The target is tail completion protein.

Target sequence: MEFPDAETVVMDLLEQVAYTCTMAGPETPMPHIRVSRVGGTDDDVTDFPEVEVECFANSGAEAKSMARQCRKLIEDAAATKVNGVLIDDTGCLVGHMQIPDIDPDDRRLIATYQLLMRRH

Starting minibinder sequence: MDEDTKWYIKNLGTLRKLYKYFKRMAKKTSSKNNKKQFRQLAARQKRYIRELSKMLRKYLKKLAA

The predicted pose of the binder on its target:
């Protein structure tokens, strides 16, 4: 029995905010959200994935709005099911941050969350 | 230069800036937890650079054919 795919669970949760993906290409819409598992641990019963959420937008205000929506959705997902997957808990490890040396036309905010999920 | 190639070049440039930024932040921070997080973020950008570089090389071969 395998753990649910944390990237898929988070993408399903966040698709209501904007187009979500794990890897962007030239045809990727703007705005969009990129989701990647960046770490975490597991045992025989429980997975503790660490998931990076990046919001890409046409303006700083739009990126901040997307980031706030993503945070609320992820935090509110604790003790709920997302497409049949129970999310036991959630937490923000690194809040959304703006990177000072980034191109102004590449409005990008990055955060990292941890989820707690059980084997199916 | 076509628009897709311009997209790859711009995004690789941004990823290299992010990589350098997270590496600098990992060196500057005294917090062991924050240092770990910055290192993980840097490693993620390096993986994105590799993936995007592979996509660009494939695309350029396709254009040359």

All structures and outcomes here come from computed predictions, not from measurements.

What happens with p.Tyr48Leu, in the binder's second helix? Predicted binding is essentially unchanged, so the starting sequence remains the working design. Tyr48 rests against target Met23 and Arg34 and hydrogen-bonds to target Ser36. Leucine keeps the packing but has no hydroxyl for the bond. Binder Arg44 bonds to Ser36 instead, which may compensate, although it also comes near the like charge of target Arg34.

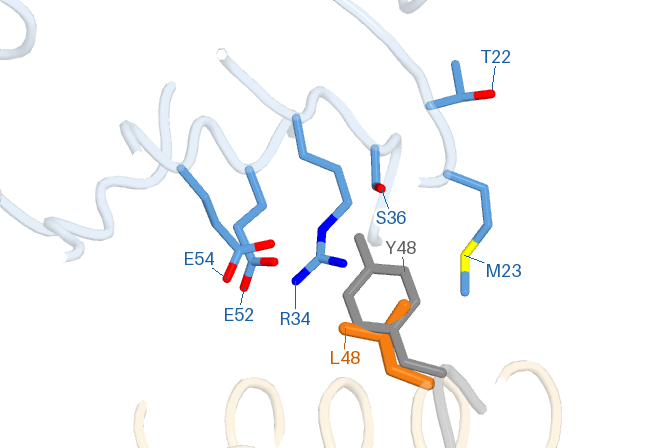
The p.Tyr48Leu swap, with the old side chain in gray, the new one in orange and target residues, including Met23, Arg34 and Ser36, in blue. Only one of the repeated predictions is pictured each time, with dashes for its possible hydrogen bonds; the text goes by what most predictions agree on, which may be fewer bonds.

How does p.Arg44Leu fare, one turn earlier on that helix? Predicted affinity rises, and this variant becomes the working design. Arginine lay against Val38 and Glu52 on the target's strands. Leucine keeps those contacts and adds target Ser36, while binder Arg47 gains a hydrogen bond to the backbone of target Arg37. A compact, uncharged side chain may fit this surface better, letting the helix settle against the strands.

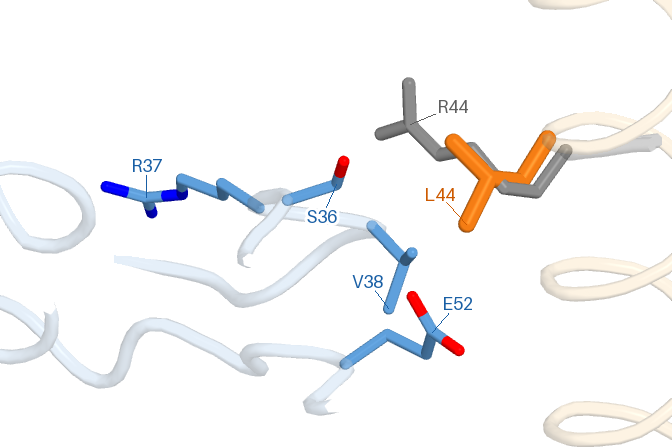
The p.Arg44Leu swap beside target Ser36, Arg37, Val38 and Glu52.

What does p.Leu44Phe do at the same position? It reduces predicted binding, so Leu44 stays. The ring touches everything leucine did and reaches target Arg34 too. However, binder Arg47 loses its bond to the target backbone, and binder Tyr48 trades its bonds with target Arg34 and Ser36 for one to the backbone of target Ala24. Although binder Met55 gains packing against target Met23, the larger ring seems to push its neighbours out of place.

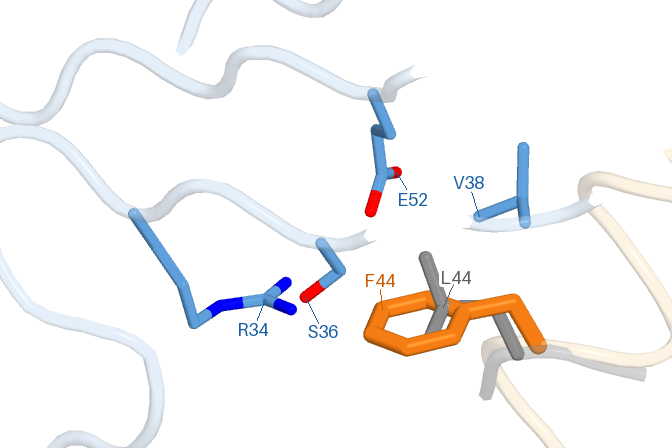
The p.Leu44Phe swap among target Arg34, Ser36, Val38 and Glu52.

What follows when p.Tyr48Glu places an acid on the second helix? Predicted affinity falls sharply, and Tyr48 is kept. In the working design, tyrosine lies against target Met23 and Arg34 and hydrogen-bonds to Arg34 and Ser36. Glutamate exchanges all this for a salt bridge with Arg34, and sits near the negative charge of target Glu54. Since leucine was tolerated here earlier, lost packing and charge repulsion are likelier causes than the missing hydroxyl alone.

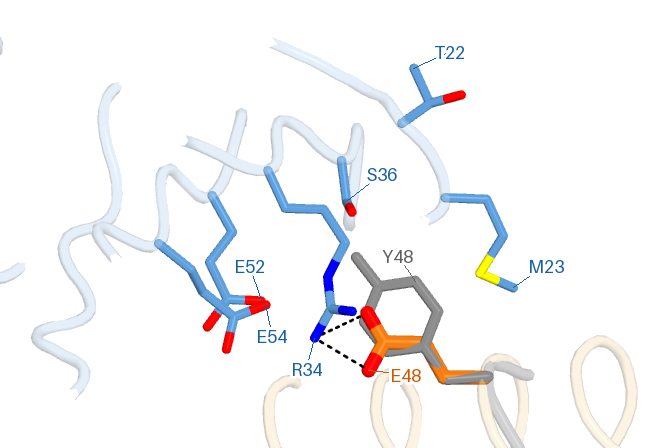
The p.Tyr48Glu swap with target Met23, Arg34, Ser36 and Glu54.

Does p.Thr14Ser, in the binder's first helix, make a difference? Predicted binding stays about level, and the swap is not carried forward. Threonine contacts Ile102 in a target loop, whereas serine, a methyl group smaller, only grazes target Ile102 and Arg108. The packing supplied by that methyl appears to contribute little.

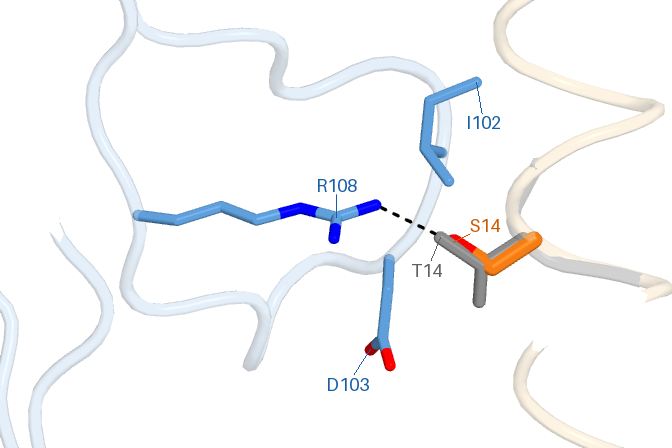
The p.Thr14Ser swap near target Ile102, Asp103 and Arg108.

And what of a larger, nonpolar side chain there, with p.Thr14Leu? Again predicted binding is much the same, and the working design keeps Thr14. Leucine gives up the packing against target Ile102 and just brushes target Asp101, Asp106 and Arg108, while binder Lys10 comes to rest on target Asp103. The extra bulk apparently finds no snug place along this loop.

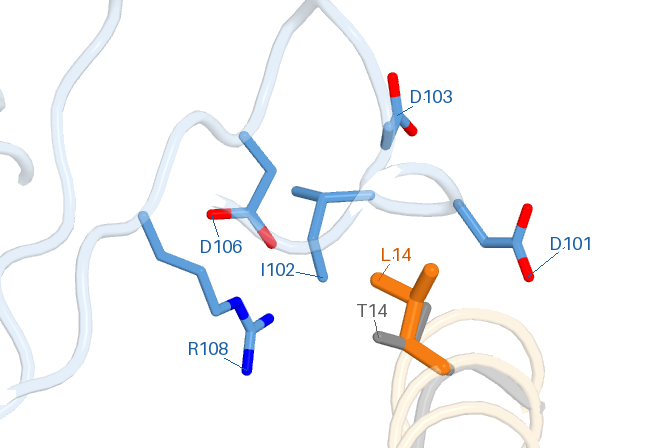
The p.Thr14Leu swap with target Asp101, Ile102, Asp103, Asp106 and Arg108.

How do p.Phe38His and p.Met55Leu fare together on the second helix? Predicted binding is greatly reduced, and neither swap is kept. Phe38 had rested on target Met97, while Met55 only skimmed target Met23, Ala24 and Gly25. The variant cannot be placed reliably on the target, so its contacts are unknown. Putting a smaller, more polar ring against methionine could cost hydrophobic contact, but no variant separates the effects of these swaps.

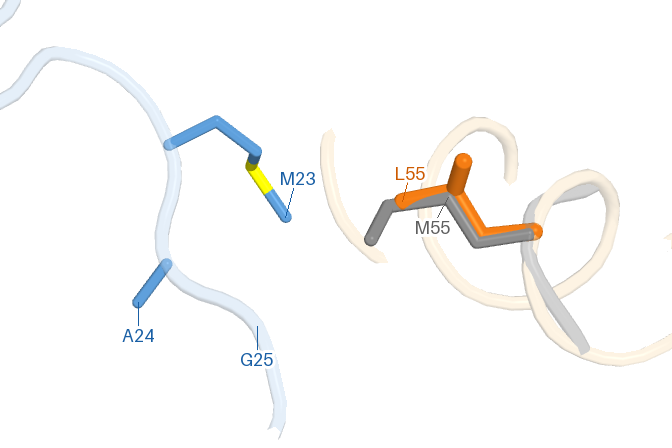
The p.Met55Leu swap near target Met23, Ala24 and Gly25, with the variant laid onto the earlier design's pose.

What comes of shortening an acid on the second helix with p.Glu51Asp? There is no clear change in predicted affinity, so Glu51 remains. Both side chains lie against target Met23 and carry the same charge. This contact does not seem to depend on glutamate's extra methylene group.

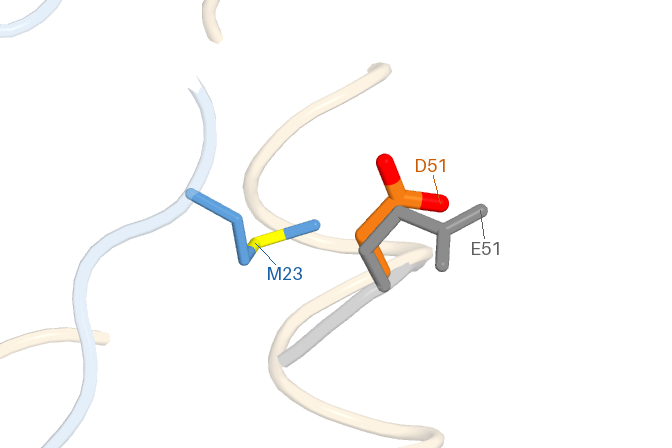
The p.Glu51Asp swap beside target Met23.

What is the effect of p.Trp7Arg, near the start of the first helix? Predicted affinity falls steeply, and the working design retains Trp7. The tryptophan lies against Gly25 and Pro26 in a target loop, but with arginine no dependable bound arrangement emerges. Glycine leaves the backbone exposed and proline offers a nonpolar ring, both good partners for a broad aromatic face. A flexible, charged side chain is probably a poor substitute.

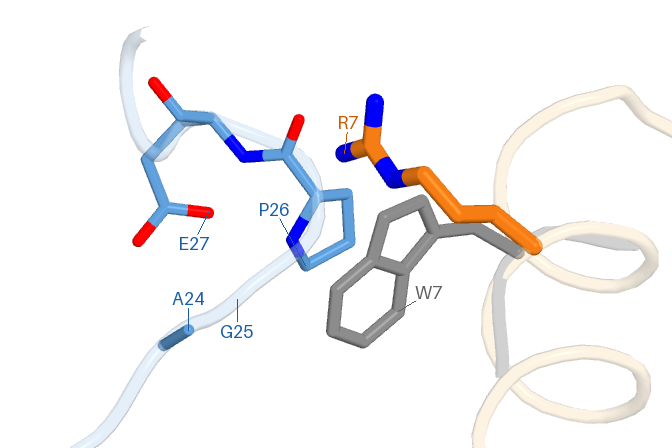
The p.Trp7Arg swap by target Ala24, Gly25, Pro26 and Glu27, with the variant overlaid on the earlier design's pose.

What happens when p.Asp4Asn and p.Thr14Ile are combined on the first helix? Predicted binding is improved, and both swaps enter the working design. Asn4 touches target Pro26 as aspartate did, but without the negative charge. Ile14 preserves threonine's contact with target Ile102 and extends to target Asp106. Either removing the charge or enlarging the branched side chain could help, and this variant cannot divide the credit.

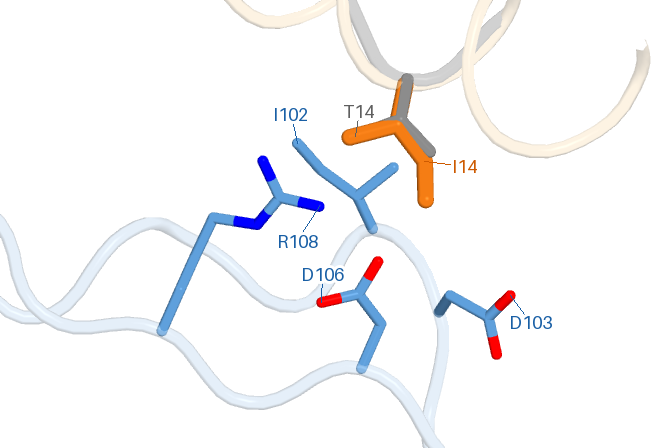
The p.Thr14Ile swap with target Ile102, Asp103, Asp106 and Arg108.

How does the design respond to p.Lys10Tyr, also on the first helix? Predicted affinity holds roughly steady, and Lys10 stays. Lysine forms a salt bridge with target Asp103, whereas tyrosine finds no lasting partner on the target. Salt bridges exposed to water often add little net stability, which may be why this one can be spared.

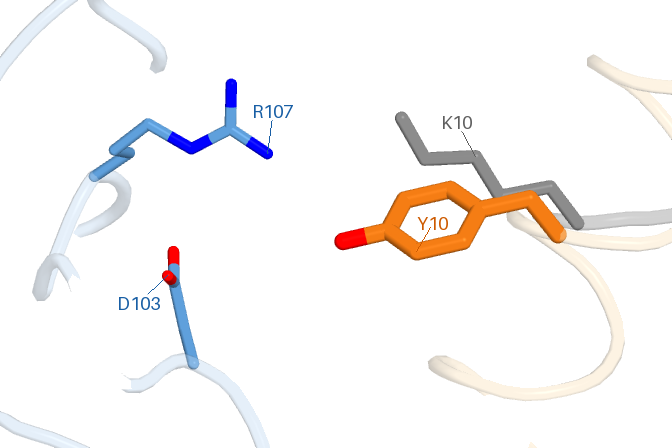
The p.Lys10Tyr swap near target Asp103 and Arg107.

What about a neutral amide at that position, with p.Lys10Gln? This too leaves predicted binding about unchanged, and it is not adopted. Glutamine makes only glancing contact with target Asp103 and has no charge to pair with it. Together with the tyrosine variant, this suggests that the interface depends little on a positive charge at binder position 10.

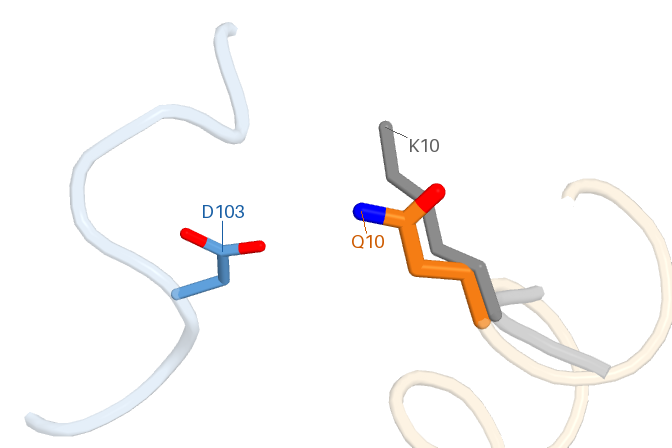
The p.Lys10Gln swap beside target Asp103.

Where does p.Arg47His, on the second helix, lead? Predicted binding is reduced, so the working design keeps Arg47. Arginine donates a hydrogen bond to the backbone of target Arg37, while histidine makes no consistent contact and is probably too short to reach. The same bond appeared with Leu44 and vanished with Phe44, so these variants together suggest that it is worth preserving.

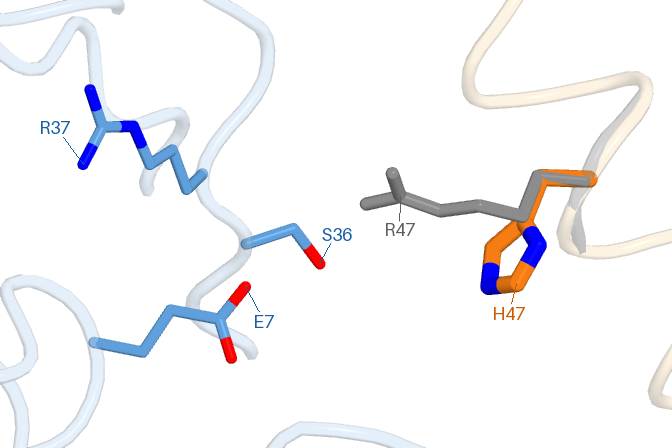
The p.Arg47His swap with target Glu7, Ser36 and Arg37.

What does an aromatic ring do at another second-helix position, with p.Leu41Phe? Predicted affinity hardly moves, and Leu41 is retained. Leucine touches target Glu52, and phenylalanine keeps that contact while reaching target Met97 and Ile110. Elsewhere, binder Ile14 loses its contact with target Asp106. The gains and the loss may offset each other, a reminder that touching more of the target at one position need not improve the whole design.

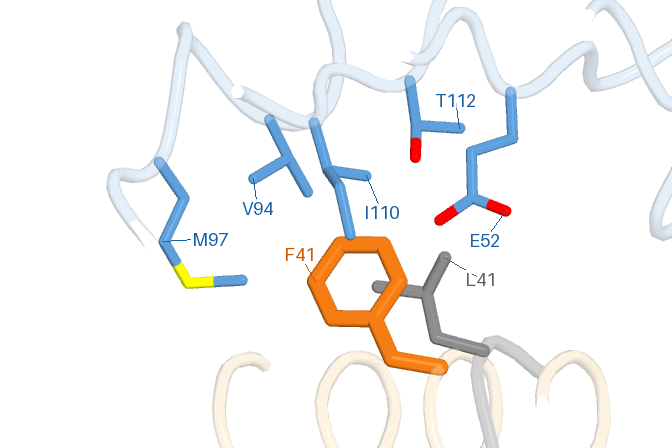
The p.Leu41Phe swap among target Glu52, Val94, Met97, Ile110 and Thr112.

Does trimming a first-helix side chain with p.Leu15Ala matter? Predicted binding is effectively unchanged, and Leu15 stays. Leucine only just reaches target Arg34, and alanine has no persistent contact, so there is presumably little to lose. Binder Asn11 gains a hydrogen bond to target Arg108 and binder Met55 settles against target Met23, without an evident net benefit.

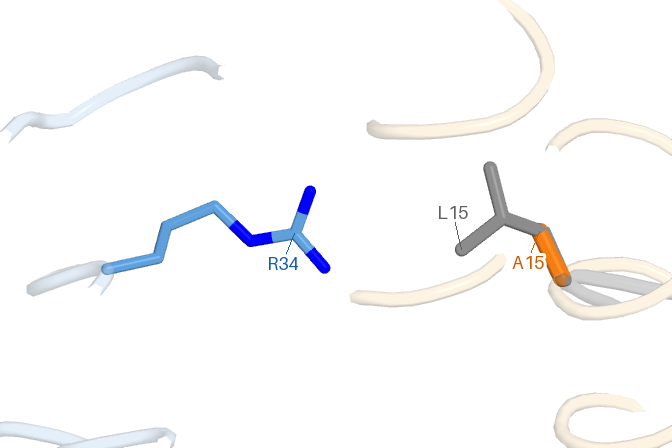
The p.Leu15Ala swap near target Arg34.

What results from exchanging one aromatic for another on the first helix, with p.Tyr8Trp? A large fall in predicted affinity follows, and Tyr8 is kept. Both rings lie against target Pro26, so the contacts do not explain the difference. Tryptophan is bulkier and lacks the hydroxyl, but whether either feature is responsible remains uncertain.

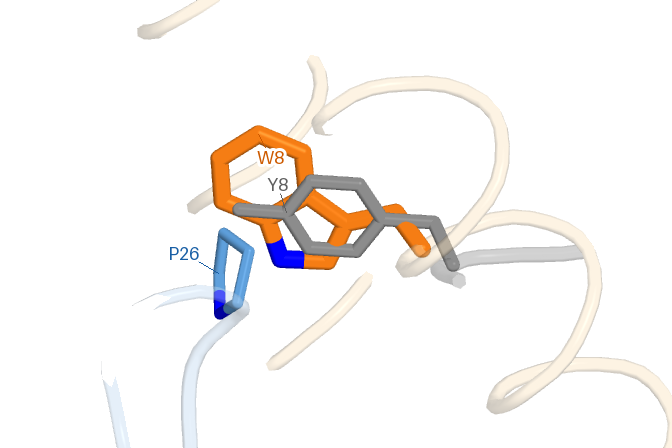
The p.Tyr8Trp swap beside target Pro26.

How does p.Gln45Arg, which adds a positive charge to the second helix, turn out? Predicted affinity rises, and Arg45 joins the working design. Glutamine had no stable contact, whereas arginine forms salt bridges with Glu52 and Glu54 on a target strand. Binder Ile14 also gains contact with target Asp103, and binder Met55 with target Met23. The new charge lies near target Arg34 and Arg108, but pairing with the acids apparently outweighs that repulsion.

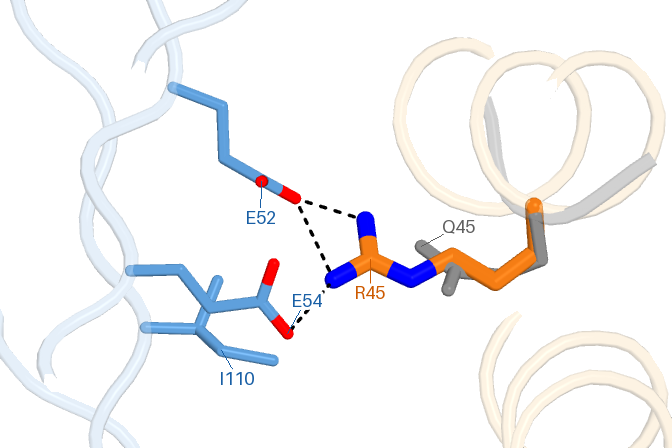
The p.Gln45Arg swap with target Glu52, Glu54 and Ile110.

What happens when p.Ile14Thr restores the original residue on the first helix? Predicted binding is about the same, so the working design keeps Ile14. Threonine still touches target Ile102 but lacks isoleucine's contacts with target Asp103 and Asp106, which therefore seem dispensable. This hints that Asn4 mattered in the earlier paired swap, although Arg45 is now present and p.Asp4Asn is never tested alone.

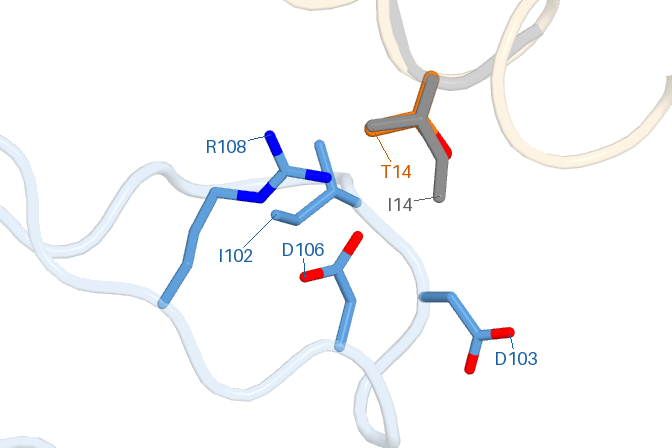
The p.Ile14Thr swap near target Ile102, Asp103, Asp106 and Arg108.

The best design overall carries p.Asp4Asn, p.Thr14Ile, p.Arg44Leu and p.Gln45Arg. Its predicted binding is greatly improved over the start, and its interface is modelled with confidence.

Final sequence: MDENTKWYIKNLGILRKLYKYFKRMAKKTSSKNNKKQFRQLAALRKRYIRELSKMLRKYLKKLAA

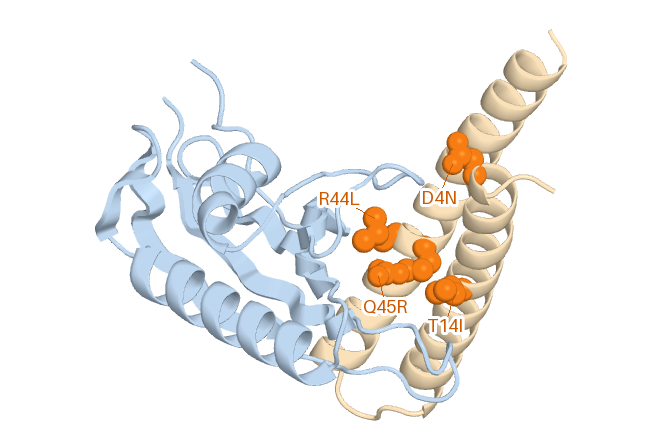
The whole final complex, with the target in pale blue, the binder in pale orange and the side chains that differ from the start as orange spheres.

Against the target's strands, the predictions favor compact packing flanked by long, basic side chains. At binder position 44, leucine suits target Ser36, Val38 and Glu52 better than arginine or phenylalanine does. Arginine is favored at binder position 45, where it pairs with target Glu52 and Glu54, and at 47, where it reaches the backbone of target Arg37. Binder position 48 appears to need a side chain that covers target Met23 and Arg34, as tyrosine does and as leucine does in the starting design.

At the target loop containing Gly25 and Pro26, the predictions favor binder Trp7 and Tyr8, possibly helped by a neutral Asn4. Binder Leu18, Tyr21, Phe22 and Phe38 cover the nonpolar side chains between target Met97 and Ile102, although none is varied alone. Binder positions 10, 14, 15, 41 and 51 tolerate the swaps tried.

The predictions argue most strongly against arginine at binder position 7, tryptophan at 8, glutamate at 48, and histidine at 38 combined with leucine at 55. They also disfavor phenylalanine at 44 and histidine at 47. Overall, they favor a binder that keeps its aromatic contacts on the proline-bearing loop, fits the strands without crowding them, and brings a positive charge to the target's Glu52 and Glu54.